# Varying a minibinder against HesB

The target is HesB from Paenibacillus, an iron-sulfur cluster assembly protein; the sequence used may cover only one domain.

Target sequence: MNLAIMEINLGGAVMNLRITETAVSCLKQEWGFTDGDYIRVYVRYASGGSEAYALGILREKPENNDQIIQMSSGGFFIYMKQSDLWFLEERNLTIDAKGEDLLFLIE

Starting minibinder, 82 residues: NPPVTQETKKRIVEELKKAIIEKGQSEGADELLEKIYNEIKDVEDPDEVALLVYLLLRQKFRGNLSLVKSLMFVVMDVLPAQ

The predicted pose of the binder on its target:
């Protein structure tokens, strides 16, 4: 299977976090991530978009007390803090890529 | 990350109240806002504040998650930027 999937449970809501092999390859080849790296998916301020906020990524290890959801794929530890999950409206998140860009598909 | 001040917590509640009323959702708003303040008043971590507010808004407005998201924009605008 070329798609990693994680089921998220927060307060009784169940959501799927998925990442495609294309996105894993993009992270390695275009973003310079290597095995053992932590990748945080987070809500960032977005100027000029249709919404004031959007999803982004950071190379960042979670702190010991962070409440997170995480998955492993392609040698990475990919996570979101529970404090960012409101952005998903309890929908599924697929992290994909096209060329050098990541795509965040909330469906 | 700087700790969330008492001024910021009161501002979160005040701006949420304005937004909830503007969206025609005033029934039970004072009880909700009192509960939100009580849960966050002793919390310093902005991520924990955001999570607690989200869970309480979701509980109150279940079935209307786009409303909850719009209210969280209000919260994030008040919380200090990273």

The site on the target includes a helical stretch bearing Q82, S83, W86 and F87, the strand residues L10, Y53 and K81, and an acidic loop with E89 and E90. The binder meets it with helices 3 and 4. Each variant is built on the running best, initially the starting design, and compared with it. All structures and binding outcomes here are computed predictions, and none comes from an experiment.

## L51P

L51P is expected to hurt badly. In binder helix 3, L51 rests against the target's Q82 and S83, while proline keeps only S83. The binder also shifts, and its Y54 gains a hydrogen bond to target E90. Proline lacks the backbone NH that a helix needs, so distortion of the helix may add to the cost of the lost packing.

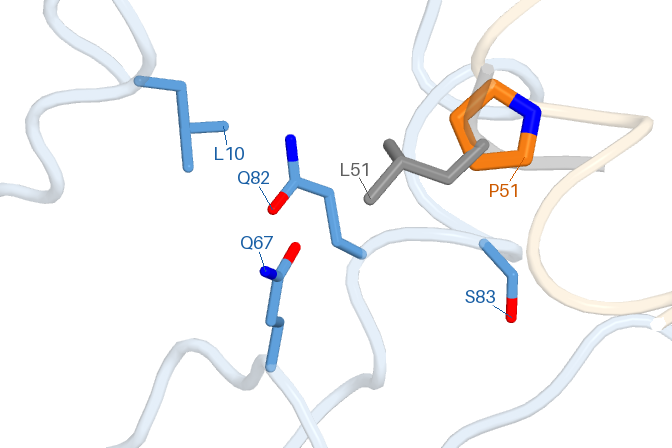
L51P beside target L10, Q67, Q82 and S83, with the old side chain gray, the new one orange and target residues blue. Dashes in these pictures mark polar contacts in a single prediction; some don't hold up in repeat predictions, and the text doesn't count them.

## D47M

D47M is expected to hurt. Binder D47, also in helix 3, forms a salt bridge with the target's K81. Methionine lies against target S83 instead, which apparently does not make up for the lost charge pair.

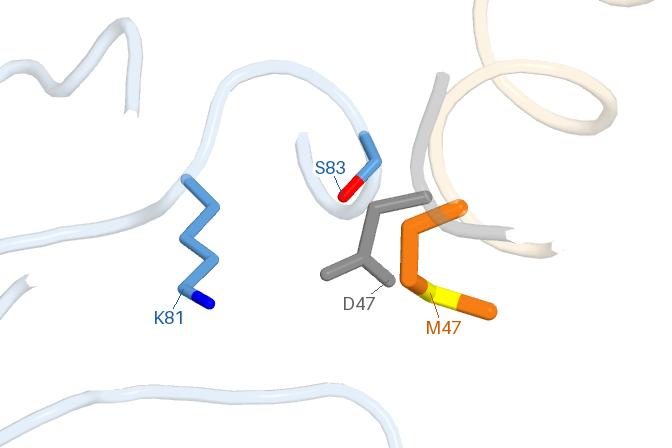
D47M with target K81 and S83.

## D47E

With D47E, predicted binding stays about the same. The longer glutamate keeps the salt bridge to target K81, lies along that lysine and also pairs with target R40. Either acid seems to serve, though the extra contacts bring no clear gain, and D47 stays.

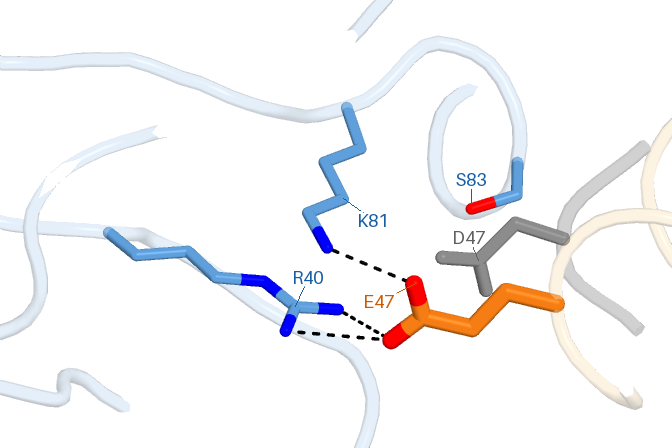
D47E near target R40, K81 and S83.

## R58G

R58G is expected to hurt. From binder helix 3, R58 donates a hydrogen bond to the backbone of target L10 and forms a salt bridge with target E90. Glycine makes no lasting contact, and its flexibility may also weaken the helix.

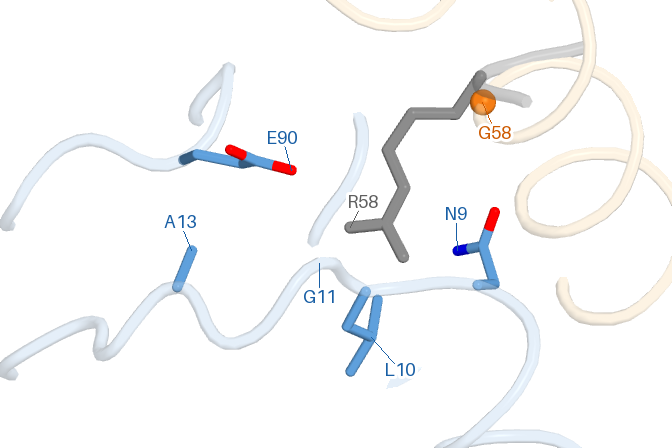
R58G with target N9, L10, G11, A13 and E90.

## L65Y

L65Y is expected to make little difference. In binder helix 4, leucine and tyrosine both lie against the target's E89 and E90. The larger ring finds no new partner, so L65 is kept.

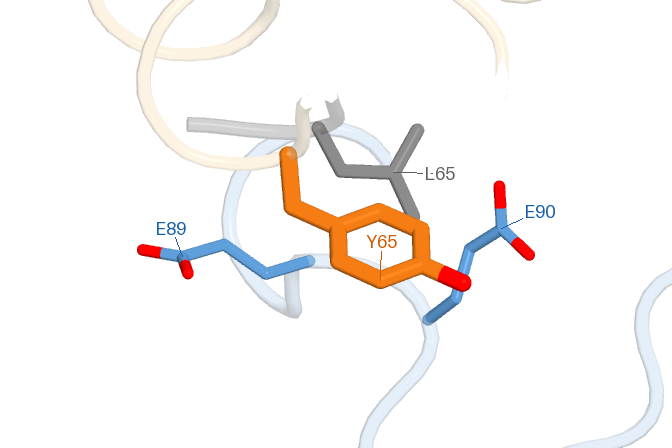
L65Y alongside target E89 and E90.

## D47N

The substitution D47N is expected to hurt. Asparagine is close to aspartate in shape but uncharged, and the salt bridge gives way to glancing contact with target R40, K81 and S83. Taken with methionine and glutamate, this suggests that negative charge is what matters at binder position 47.

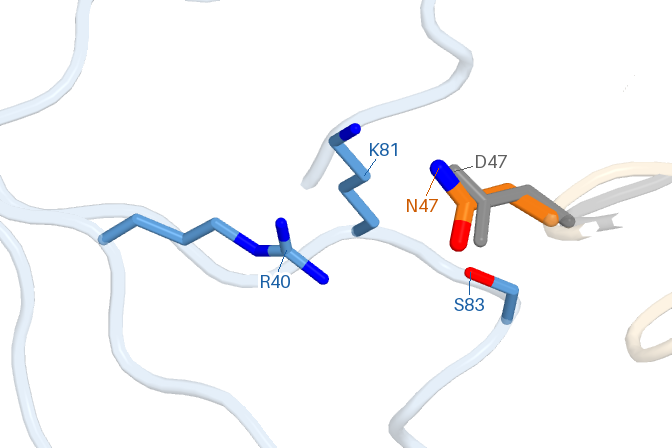
D47N facing target R40, K81 and S83.

## D47E + K69H + M76I

Together, D47E + K69H + M76I are expected to hurt severely. The binder can no longer be placed reliably, so the new contacts are unknown. Both K69 and M76 sit in binder helix 4. K69 lies across target W86, F87 and E89, bonding to the F87 backbone and pairing with the charge of E89, while M76 covers target Y53 and W86.

Histidine is shorter than lysine and mostly neutral, and isoleucine is less adaptable than methionine. Since D47E alone is tolerated, these two are the likelier causes, but their effects cannot be separated.

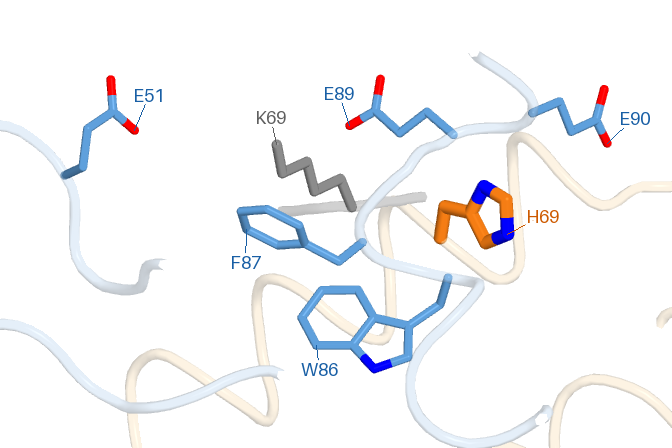
K69H with target E51, W86, F87, E89 and E90.

## R58Q

R58Q is expected to hurt. Glutamine hydrogen-bonds to target E90 but gives up both the salt bridge and the bond to the target's L10 backbone. In this design, a neutral polar contact seems an incomplete replacement for arginine.

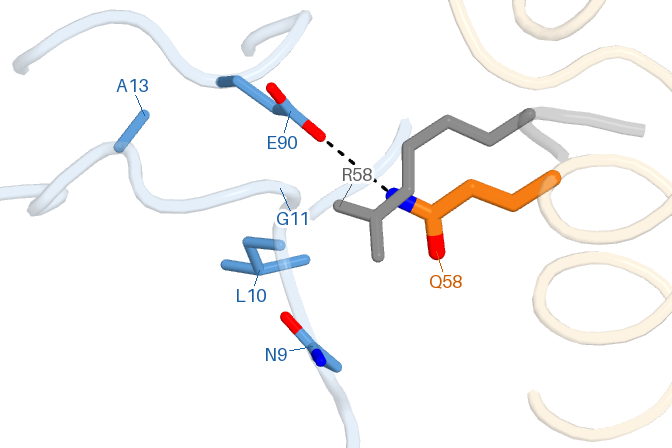
R58Q near target N9, L10, G11, A13 and E90.

## V53T + R58Y + D77P

The combination V53T + R58Y + D77P is expected to hurt. Binder position 53, in helix 3, stays off the target with either residue. Tyrosine at 58 trades arginine's interactions for packing against target I8 and E90 and a hydrogen bond to E90. In helix 4, proline loses the hydrogen bonds that D77 makes with target Y53 and only grazes it. That loss is a plausible cause, though no substitution is isolated.

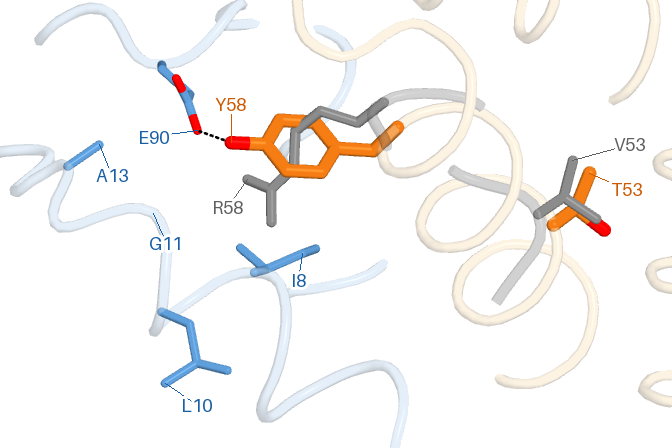
R58Y and V53T with target I8, L10, G11, A13 and E90.

## P80R

P80R is expected to help. Near the end of binder helix 4, P80 makes no lasting contact with the target. Arginine reaches out to lie against target Y45 and hydrogen-bond to target Y53. Its long chain and flat, charged tip suit aromatic neighbours, which probably explains the gain. This variant becomes the running best.

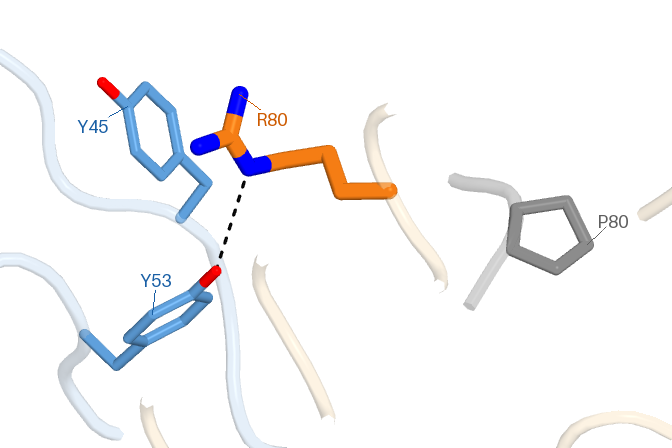
P80R beside target Y45 and Y53.

## S66R

Predicted binding is largely unchanged by S66R. Serine and arginine at this helix 4 position both merely brush target E89. A nearby opposite charge does not guarantee a salt bridge, and S66 stays.

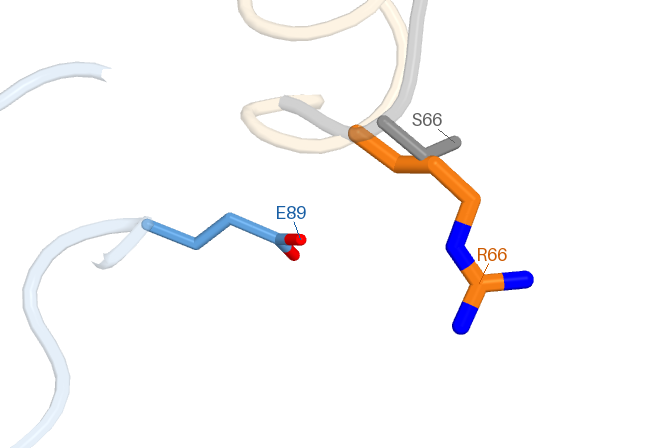
S66R and target E89.

## R58Y + K69R + M72Q

R58Y + K69R + M72Q is expected to hurt a great deal. Tyrosine at 58 hydrogen-bonds to target E90 but loses the salt bridge and the contacts with target L10. Arginine at 69 keeps lysine's interactions and adds a salt bridge to target E51. Glutamine at 72, in helix 4, still touches target W86. Elsewhere, binder Y54 leaves target L85, and binder R80 loses its bond to target Y53.

Putting a polar amide in place of methionine against tryptophan may be costly, but the contacts do not fully explain so large a drop.

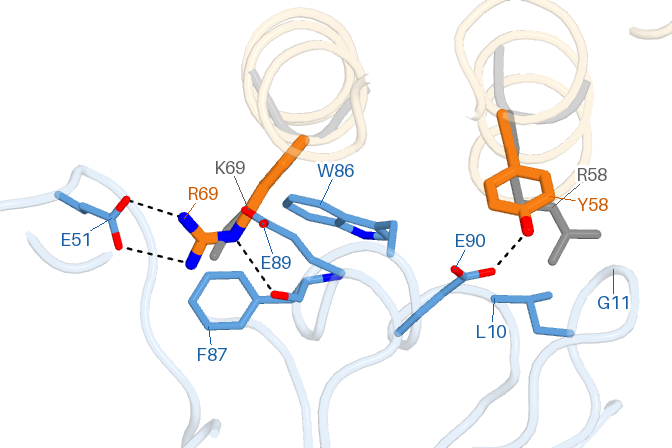
K69R and R58Y with target L10, G11, E51, W86, F87, E89 and E90.

## E27G + A50I + G63D

As a group, E27G + A50I + G63D are expected to help. Binder positions 27 and 63 lie in loops and stay clear of the target before and after. In helix 3, A50 only skims target S83, whereas the bulkier isoleucine settles against it. Binder F73 also gains contact with target E51, while binder Y54 loses target L85 and binder R58 no longer lies against the target's L10, though its hydrogen bond remains.

A50I offers the most direct explanation, but the loop changes could contribute through the binder's fold. All three join P80R in the running best.

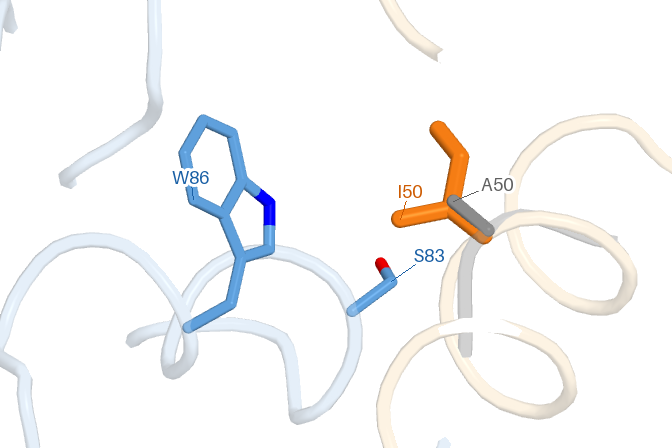
A50I next to target S83 and W86.

## D77N

D77N is expected neither to help nor to hurt appreciably. Asparagine preserves aspartate's hydrogen bonds and packing with target Y53, while binder R80 switches from bonding to that tyrosine to resting against it. Charge seems unnecessary at position 77, and D77 is retained.

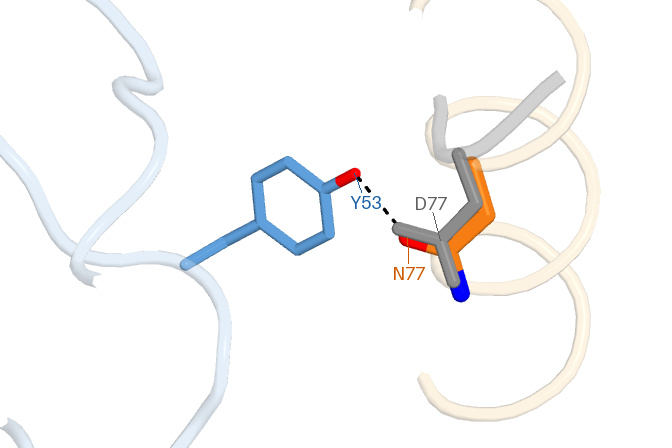
D77N with target Y53.

## R58Y + R62K + F73M

Little change is expected from R58Y + R62K + F73M. Tyrosine at 58 replaces arginine's interactions with packing against target G11 and E90 and a hydrogen bond to E90. Lysine at loop position 62 loses arginine's faint contact with those same residues. In helix 4, methionine at 73 keeps target Y53 and W86 but lets go of E51 and F87, and binder Y54 regains target L85. The substitutions may be individually mild or may offset one another, and none is carried forward.

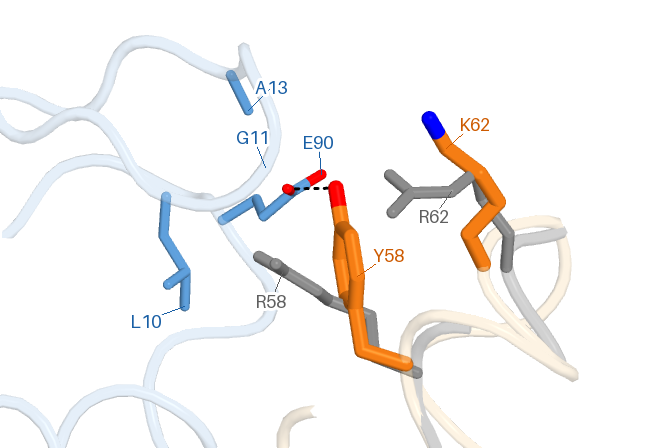
R58Y and R62K near target L10, G11, A13 and E90.

## R58A

R58A is expected to leave binding about as it is, although alanine loses both the bond to target L10 and the salt bridge to target E90. Binder R80 now rests against target Y53, and binder D77 no longer does.

The contacts do not explain why this is tolerated when glycine and glutamine are not. Alanine's preference for helices may help, or the substitutions adopted since those variants may make R58 less necessary. The running best keeps R58.

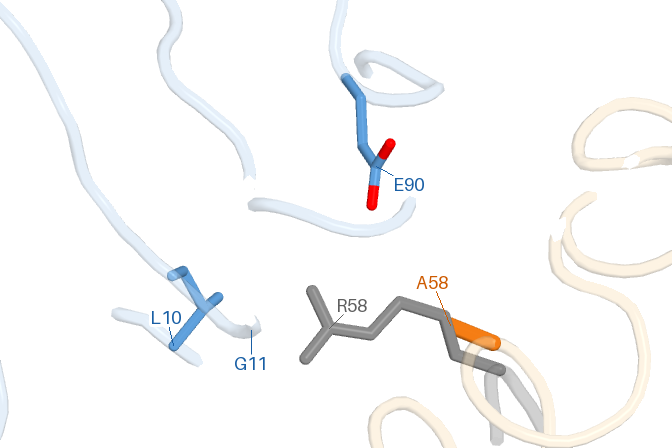
R58A with target L10, G11 and E90.

## What this target wants from a binder

The best design overall carries E27G + A50I + G63D + P80R. It is predicted to bind far better than the starting design, with a confidently modelled interface.

Final sequence: NPPVTQETKKRIVEELKKAIIEKGQSGGADELLEKIYNEIKDVEDPDEVILLVYLLLRQKFRDNLSLVKSLMFVVMDVLRAQ

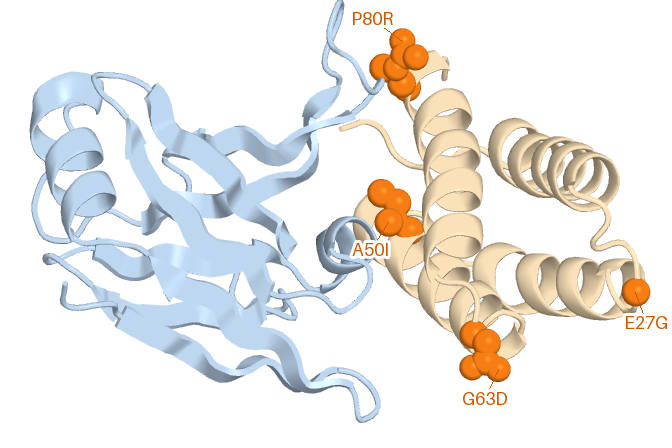
The whole final complex, with the target pale blue, the binder pale orange and side chains that differ from the start as orange spheres.

The predictions favor covering the target's aromatic patch of Y53, W86 and F87 with large, mostly nonpolar side chains, supplied by binder Y54, M72, F73 and M76. Binder K69 adds a long, positive side chain that spans the patch's edge and reaches target E89. Both variants that change K69 along with a neighbouring methionine fare very poorly, so this group is best altered cautiously.

Around that core, the predictions favor arginine at binder position 80 for target Y45 and Y53, a hydrogen-bonding aspartate or asparagine at 77, and an acid at 47 for target K81. Binder L51 and I50 provide nonpolar bulk against target S83, though I50 is tested only with the two loop substitutions. Arginine at 58 suits target L10 and E90, but alanine does about as well in the improved design. Larger residues at 65 and 66 offer no clear benefit.

The changes to avoid, on these predictions, are proline at binder position 51 and possibly 77, neutral residues at 47, and glycine or glutamine at 58.